# Reading a nanobody's grip on a lipocalin-like protein

What is the target? It is a lipocalin-like protein from the bacterium *Spirosoma*, and the sequence here may be one domain of it. Lipocalins are typically small β-barrel proteins, many of which carry greasy molecules.

Target sequence: MKQYLSLVVATLFVISACKTNAPVPETDLTLGLTGVYPLTSYQSGAVVRPLPDGAYSMKFTTSRLDNTHLSAVLTVTETPGSFDVATYTFELTRGSTADSLVNVSVQGTPVGSMSARTMDVTVQWDGRTRRVKAAR

The binder is a nanobody, a single antibody domain whose loops CDR1, CDR2 and CDR3 usually do most of the binding. Residues are numbered sequentially along each chain.

Starting nanobody: QVQLQESGGGLVQAGGSLRLSCKASGIILDFIAETWYRQAPGKERELVALILSDGKAYTVDSVKGRFTISRDNVQNTVYLEMNNLKPEDTAVYYCNAQARKTMRLYWGQGTQVTVSS

The predicted pose of the binder on its target:
């Protein structure tokens, strides 16, 4: 009975494929998100300051920690000096597929989003909460 | 005010191990994160490892599996255990801590690690 043999073989292949196939690899949400993001503005209260502003500029520098975490260092440059203002651990979750955005949280709190080219996050330094935007 | 002091650097042959220490001292030692960076001559400073106040620890890919960061809250000391050292690990290693209340960053003066082939 060819039909019964085909059914048995198909059943064995299905069972073996389900049992022996590895799970889908863990998604790396950090792909394309490391490096330098120059800030284009920051907002403190109602005031928005475009960046760079003369010799005053800011940037995030991100480094991969694992598939869902980045280290993000916020740096101010004001000629002739440069200094780091704060560091953050960005916790990443899948965002909208339409814009390739990744949702960003800090210490369990949603703070905004980023993509390979942009960042829009609300973070705190020097006792003040500021919304910052970056593009590269 | 906070002071950080690194120790444990030195000269070691490739494949060897070192343990760096970063001892914190001061009036208020409440940090949200403590971090190891390194800087080789002519290169920019780079992240190596960090540990958060809840004890979660991370290392960058280039040292993952070789370096381990840990913290002793009784001694107020953060460690970087470095195994299977390579010549490319040669750098000045700096510890850094970020205060919770002010978000201020504090830096140590650095400790030299030299890995000979």
């Amino acid at each position: 009975m060819k039909q019964y043999l085909s059914l048995v073989v198909a059943t064995l292949f299905v069972i073996s494929a389900c049992k022996t196939n590895a799970p889908v690899p863990e998604t790396d949400l950090t792909l394309g998100l490391t490096g330098v993001y120059p800030l284009t503005s920051y907002q403190s209260g109602a005031v928005v300051r475009p960046l760079p502003d003369g010799a005053y500029s800011m940037k995030f520098t991100t480094s991969r920690l694992d598939n869902t975490h980045l280290s993000a260092v916020l740096t101010v440059t004001e000629t002739p000096g440069s200094f780091d203002v704060a560091t953050y651990t960005f916790e990443l979750t899948r965002g909208s597929t339409a814009d390739s955005l990744v949702n960003v949280s800090v210490q369990g709190t949603p703070v905004g989003s980023m993509s390979a080219r942009t960042m829009d996050v609300t973070v705190q330094w020097d006792g003040r909460t500021r919304r910052v935007k970056a593009a590269r | 005010q906070v002071q950080l002091q690194e120790s444990g650097g030195g000269l070691v042959q490739a494949g060897g191990s070192l343990r760096l220490s970063c001892k914190a001292s001061g009036i208020i030692l409440d940090f949200i994160a403590e971090t190891w960076y390194r800087q080789a001559p002519g290169k920019e400073r780079e992240l190596v490892a960090l540990i958060l106040s809840d004890g979660k620890a991370y290392t960058v890919d280039s040292v993952k599996g070789r370096f381990t960061i840990s913290r002793d809250n009784v001694q107020n000391t953060v460690y970087l255990e470095m195994n299977n050292l390579k010549p490319e690990d040669t750098a000045v290693y700096y510890c850094n801590a970020q205060a919770r209340k002010t978000m201020r960053l504090y830096w140590g003066q650095g400790t030299q690690v030299t890995v000979s082939s």

Where does it sit? Mostly on target strands, including L65, D84 to T89 and W125, with the loop residues Q107, D126 and G127 alongside. This surface mixes greasy patches, polar threonines and acidic residues. In the starting model, binder L105 packs against D84, V85 and A86, while binder D61 pairs with target R64.

Everything described below, structures and effects alike, comes from computer prediction scored at the interface, not from experiment. Each mutant is compared with the baseline, the best design so far.

## I28→T and Y58→F

What happens when I28 in CDR1 becomes threonine and Y58 in CDR2 becomes phenylalanine? Predicted affinity rises, and this mutant becomes the baseline. Residue 28 has no steady target contact before or after. Residue 58 packs against target L65, D66 and H69 in both versions, so the contacts don't explain the gain. Perhaps losing the tyrosine's hydroxyl suits the greasy side of this patch, but the two substitutions arrive together.

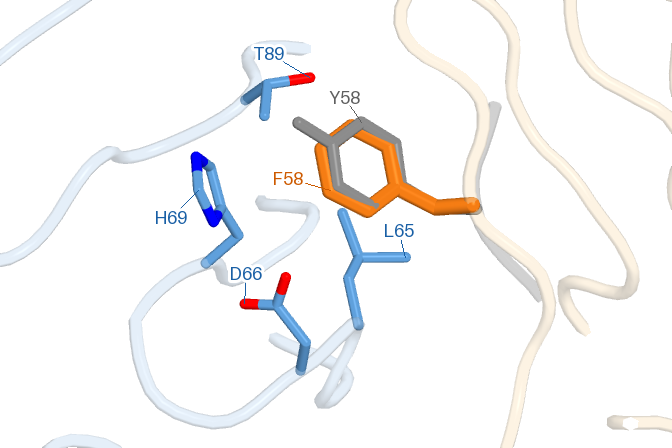
Y58→F in close-up, with the old side chain gray, the new one orange and target residues L65, D66, H69 and T89 blue. Each close-up shows one of several predicted models, with close polar atoms joined by dashes; the text counts only contacts that most of the models share.

## L52→I and R100→Y

Can CDR2 take isoleucine for L52 while CDR3 takes tyrosine for R100? The mutant ranks far worse, and the baseline stays. In the baseline, L52 packs against target T89, and R100 only grazes target Q107. With both substitutions, the model no longer places the binder confidently. Those modest contacts don't account for so large a fall, and the pair can't be separated.

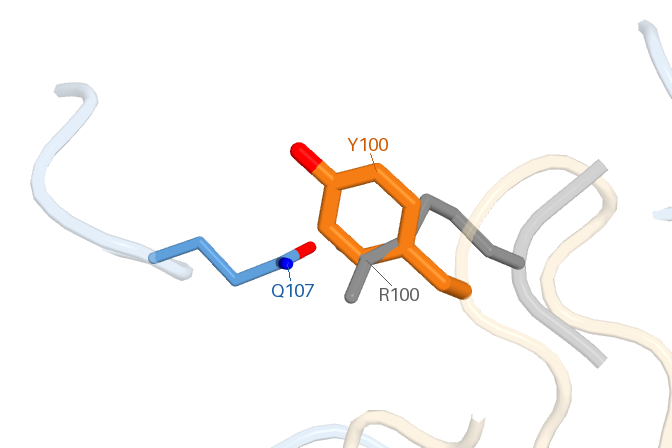
R100→Y in close-up, beside target residue Q107.

## S53→G, F58→Y and L105→Q

Now three at once: glycine for S53 and tyrosine for F58 in CDR2, and glutamine for L105 in CDR3. What follows? Predicted affinity falls sharply, so the baseline is kept. L105 had been packing along target D84, V85, A86 and T87, F58 against L65, D66 and H69, and S53 had only a marginal touch on Q107. The new model gives no reliable placement. Polar glutamine may be a poor substitute for leucine beside V85 and A86, though this mutant alone can't show it.

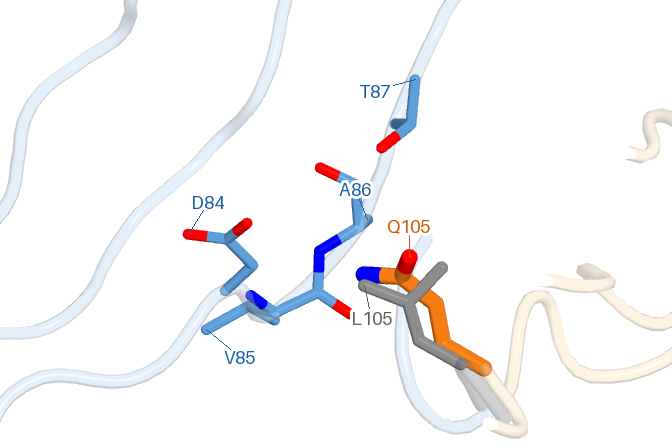
L105→Q in close-up, with target residues D84, V85, A86 and T87.

## L50→S and M103→N

What if two greasy side chains, L50 in CDR2 and M103 in CDR3, become small and polar? The predicted effect is strongly negative, and the baseline stands. L50 packs against target L65, whereas S50 reaches nothing steadily. M103 packs against Y88, Q124 and W125; N103 keeps only a side-chain hydrogen bond to the backbone of Q124. Binder Q98 also loses its hydrogen bond to the T87 side chain. The likely reason is lost hydrophobic packing, with the blame unassigned between the two.

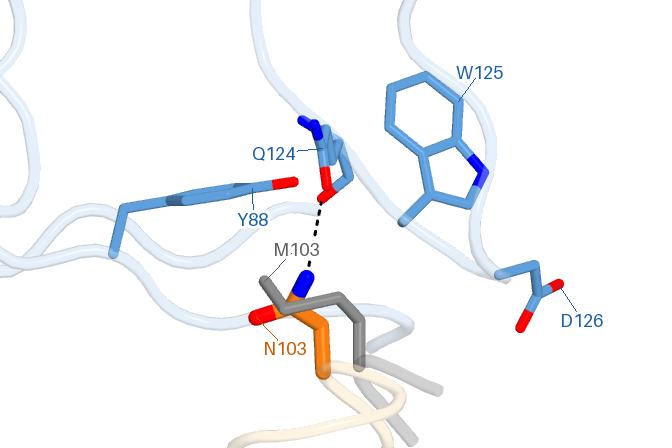
M103→N in close-up, with target residues Y88, Q124, W125 and D126.

## I32→V, L50→V and F58→Q

Does it matter if I32 in CDR1 and L50 in CDR2 are trimmed to valine while F58 in CDR2 turns into glutamine? This mutant is predicted to be very harmful, and it is set aside. The baseline's I32 packs against target Q107, L50 against L65, and F58 against L65, D66 and H69. None of these contacts can be read in the mutant, whose pose is uncertain. A plausible cause is the combined loss of greasy bulk and an aromatic ring.

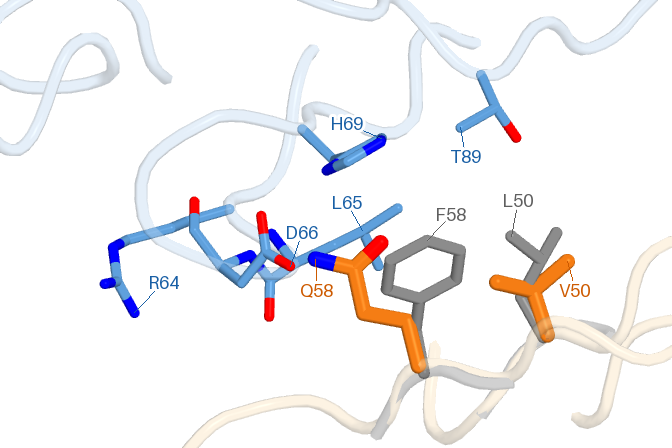
F58→Q and L50→V, with the mutant laid onto the earlier design's pose, near target residues R64, L65, D66, H69 and T89.

## A33→Q and R100→K

Suppose A33 in CDR1 becomes glutamine and R100 in CDR3 becomes lysine. Better or worse? The mutant ranks better and becomes the new baseline. A33 makes no steady contact, but Q33 hydrogen-bonds to the side chains of target T87 and T89 and to the backbone of T89, and packs against Y88. K100 gives up only a marginal touch on Q107, and Q98 loses its bond to the T87 side chain. The gain plausibly comes from glutamine's longer, polar side chain meeting a polar stretch of strand.

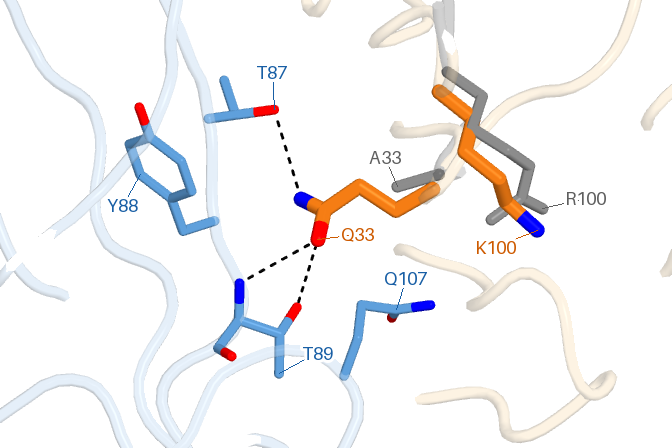
A33→Q and R100→K in close-up, with target residues T87, Y88, T89 and Q107.

## N96→D and Q98→E

How does CDR3 respond when two neutral amides, N96 and Q98, become acids? Predicted affinity is far lower, and the baseline remains. Q98 packs against target A86 and its side chain hydrogen-bonds to the backbone of T87; N96 merely brushes T87. The mutant has no dependable pose. Adding two negative charges where neutral groups fit may be the problem, but the substitutions aren't tested apart.

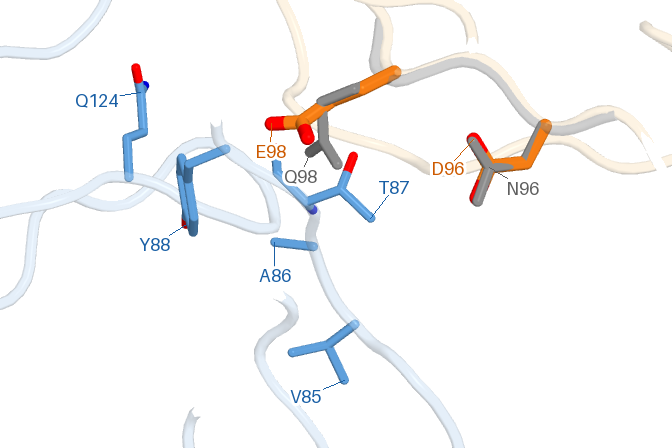
Q98→E and N96→D, with the mutant laid onto the earlier design's pose, near target residues V85, A86, T87, Y88 and Q124.

## I32→Y, T102→N and L105→Q

Will the interface accept tyrosine at I32 in CDR1 together with asparagine at T102 and glutamine at L105 in CDR3? It ranks far worse, leaving the baseline in place. Three baseline contacts are at stake: I32 packing on target Q107, T102 pairing backbone to backbone with G127, and L105 packing from D84 to T87. The model settles on no trustworthy arrangement. Trading leucine for a polar side chain may contribute, but nothing here isolates it.

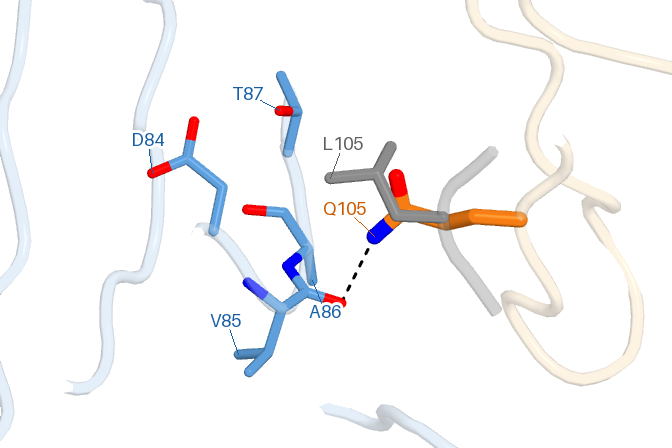
L105→Q in close-up, with target residues D84, V85, A86 and T87.

## D30→N and L105→Q

What if L105→Q is paired only with D30→N, in CDR1? Predicted affinity falls, though less drastically, and the baseline holds. Residue 30 has no steady contact either way. Q105 now only skims target D84 to T87, and Q33 loses most of its contacts, keeping its bond to the T89 side chain. New contacts appear, with Q98 packing on T87 and the backbones of K101 and T102 bonding to Q124 and D126, yet they don't compensate. Weaker greasy packing at 105 fits the result.

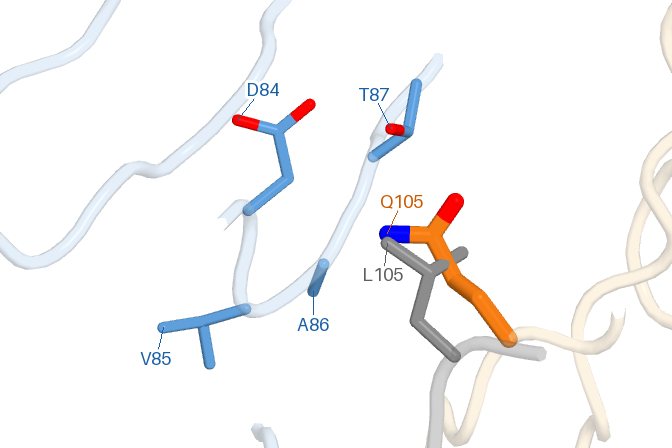
L105→Q in close-up, with target residues D84, V85, A86 and T87.

## D30→N, T102→N and M103→H

And if D30→N comes instead with asparagine at T102 and histidine at M103, both in CDR3? The predicted effect is positive, and all three substitutions enter the baseline. Residue 30 still touches nothing steadily, and residue 102 keeps its backbone-to-backbone bond with target G127. H103 packs against Q124 and W125 as methionine did, and adds G127. An aromatic ring beside W125 may help, although the credit can't be divided with certainty.

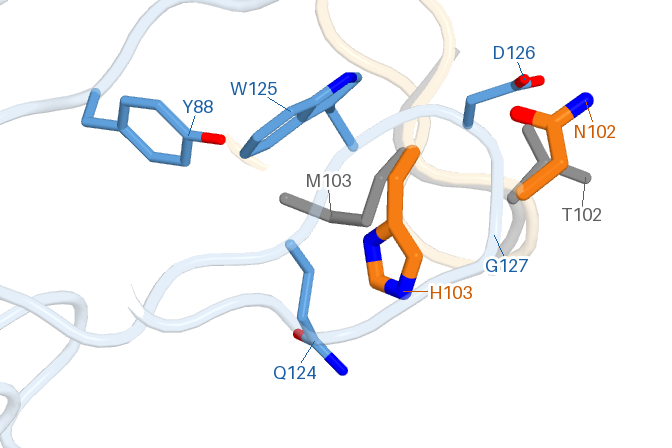
M103→H and T102→N in close-up, with target residues Y88, Q124, W125, D126 and G127.

## R104→K and L105→Q

Lysine keeps arginine's positive charge, so can it replace R104 in CDR3 while L105 becomes glutamine? The mutant ranks worse, and the baseline is unchanged. R104 forms a salt bridge with target D126; K104 makes no steady contact. Q105 packs only on V85 and A86, adding a side-chain hydrogen bond to the backbone of D84. Q33 and H103 each lose contacts, while Y37 gains a bond to T87. The lost salt bridge and reduced packing both fit the decline.

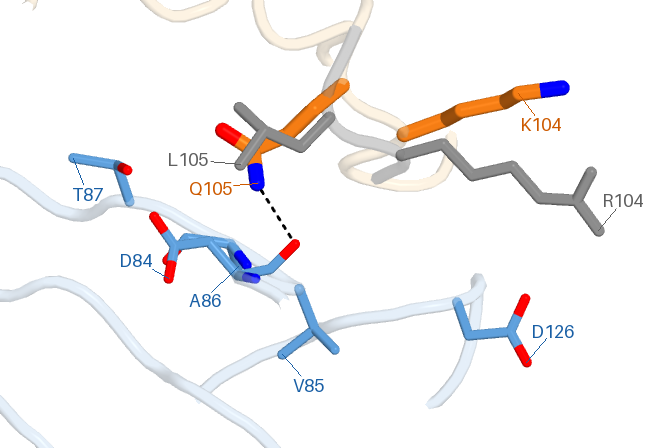
L105→Q and R104→K in close-up, with target residues D84, V85, A86, T87 and D126.

## L29→I and S53→G

What do two quieter positions do, L29 in CDR1 as isoleucine and S53 in CDR2 as glycine? The pair is predicted to be harmless: the ranking barely moves, and the baseline is retained. Residue 29 has no steady contact in either form. S53 gives up a marginal touch on target Q107, and Q33 gains packing on T87. With so little contact at either position, a flat result makes sense.

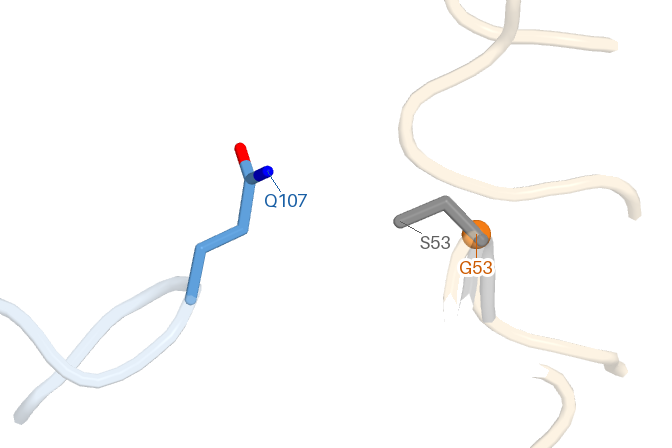
S53→G in close-up, beside target residue Q107.

## L29→I, S53→G and L105→Q

Add L105→Q to that same pair, and what changes? Predicted affinity drops below the baseline, which stays. Since the other two substitutions are neutral together, this comparison points to residue 105. Q105 hydrogen-bonds to the backbone of target D84 and V85 and still packs on V85 and A86, but loses T87. Q33 again gives up most of its contacts, despite new ones from Y37 to T87 and L47 to S71. New polar bonds apparently don't repay the lost leucine packing.

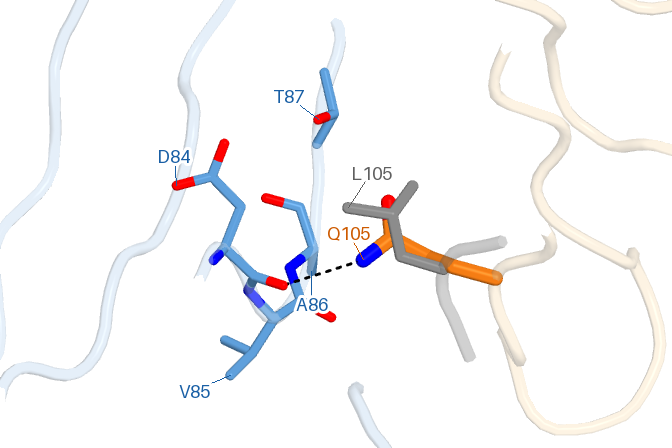
L105→Q in close-up, with target residues D84, V85, A86 and T87.

## R104→K and L105→I

Would a greasy replacement, isoleucine at L105, fare well beside R104→K? It is predicted to be harmful, and the baseline survives. I105 still packs against target D84, V85 and A86 but misses T87, and K104 lacks the salt bridge to D126. Q33 no longer packs on Y88, N102 loses its backbone bond to G127, and Q98 gains one to the T87 side chain. Leucine's shape may matter as well as its greasiness, but the lysine clouds the verdict.

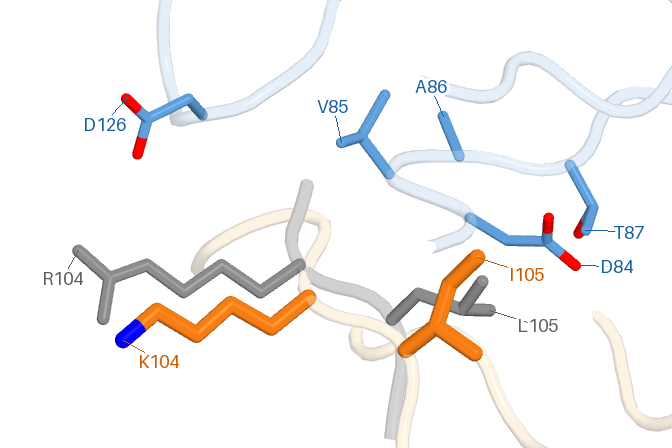
L105→I and R104→K in close-up, with target residues D84, V85, A86, T87 and D126.

## Q33→R and L105→N

Can Q33 in CDR1 become arginine while L105 in CDR3 becomes asparagine? Predicted affinity collapses, and the baseline is kept. Q33's bonds to target T87 and T89, its packing on Y88 and L105's packing from D84 to T87 all vanish from a model with no confident placement. Asparagine is shorter and more polar than leucine, and arginine brings bulk and charge; either could be responsible.

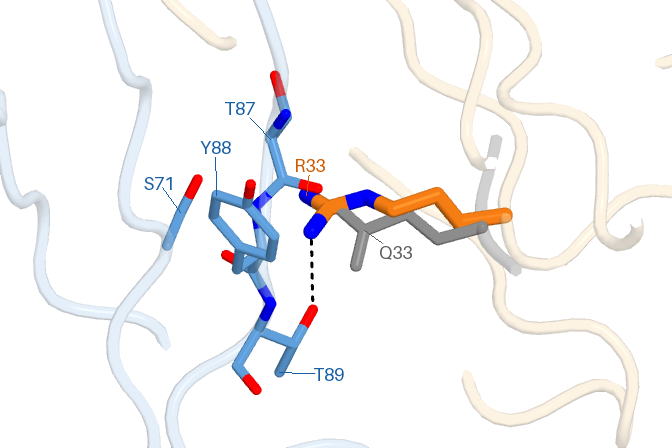
Q33→R in close-up, with target residues S71, T87, Y88 and T89.

## The design that stands

Which design is left as the overall best? The mutant that brought in D30→N, T102→N and M103→H, built on I28→T, Y58→F, A33→Q and R100→K. It ranks far better than the starting nanobody, and its modelled interface is confident.

Best design: QVQLQESGGGLVQAGGSLRLSCKASGITLNFIQETWYRQAPGKERELVALILSDGKAFTVDSVKGRFTISRDNVQNTVYLEMNNLKPEDTAVYYCNAQAKKNHRLYWGQGTQVTVSS

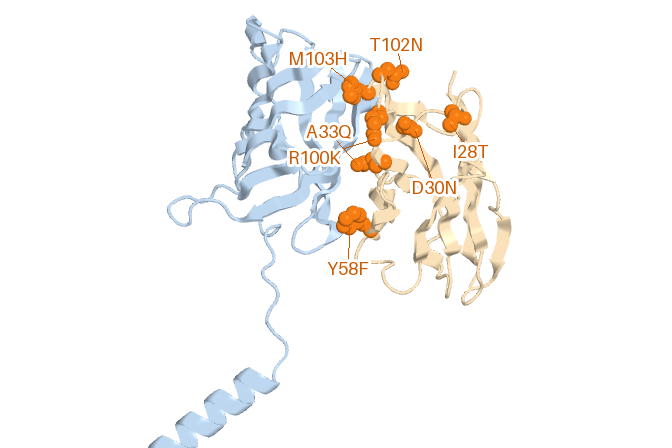
The whole complex, target pale blue and binder pale orange, with the side chains that differ from the start shown as orange spheres.

## What this target wants from a binder

Which positions carry the interface? The predictions favor leucine at binder 105, against target D84 to T87. Every replacement tried there ranks worse, and glutamine does so even when its companions are neutral.

Around it, they favor a neutral, hydrogen-bonding glutamine at 33 for T87 and T89, and another at 98 for the backbone of T87. Position 103 suits a side chain that packs on Q124 and W125, as histidine and methionine do. Arginine at 104 pairs with D126; lysine loses that bridge, though it was only tried alongside changes at 105. In CDR2, leucine at 50 and phenylalanine at 58 cover the patch around L65.

What is best avoided? Small or polar side chains at the greasy contacts, and added charge at 33 or 98, though several of these warnings rest on combined substitutions. Positions 29, 30 and 53 look more forgiving, since they make little or no contact. Whether any of these nanobodies truly binds remains unknown until someone measures it.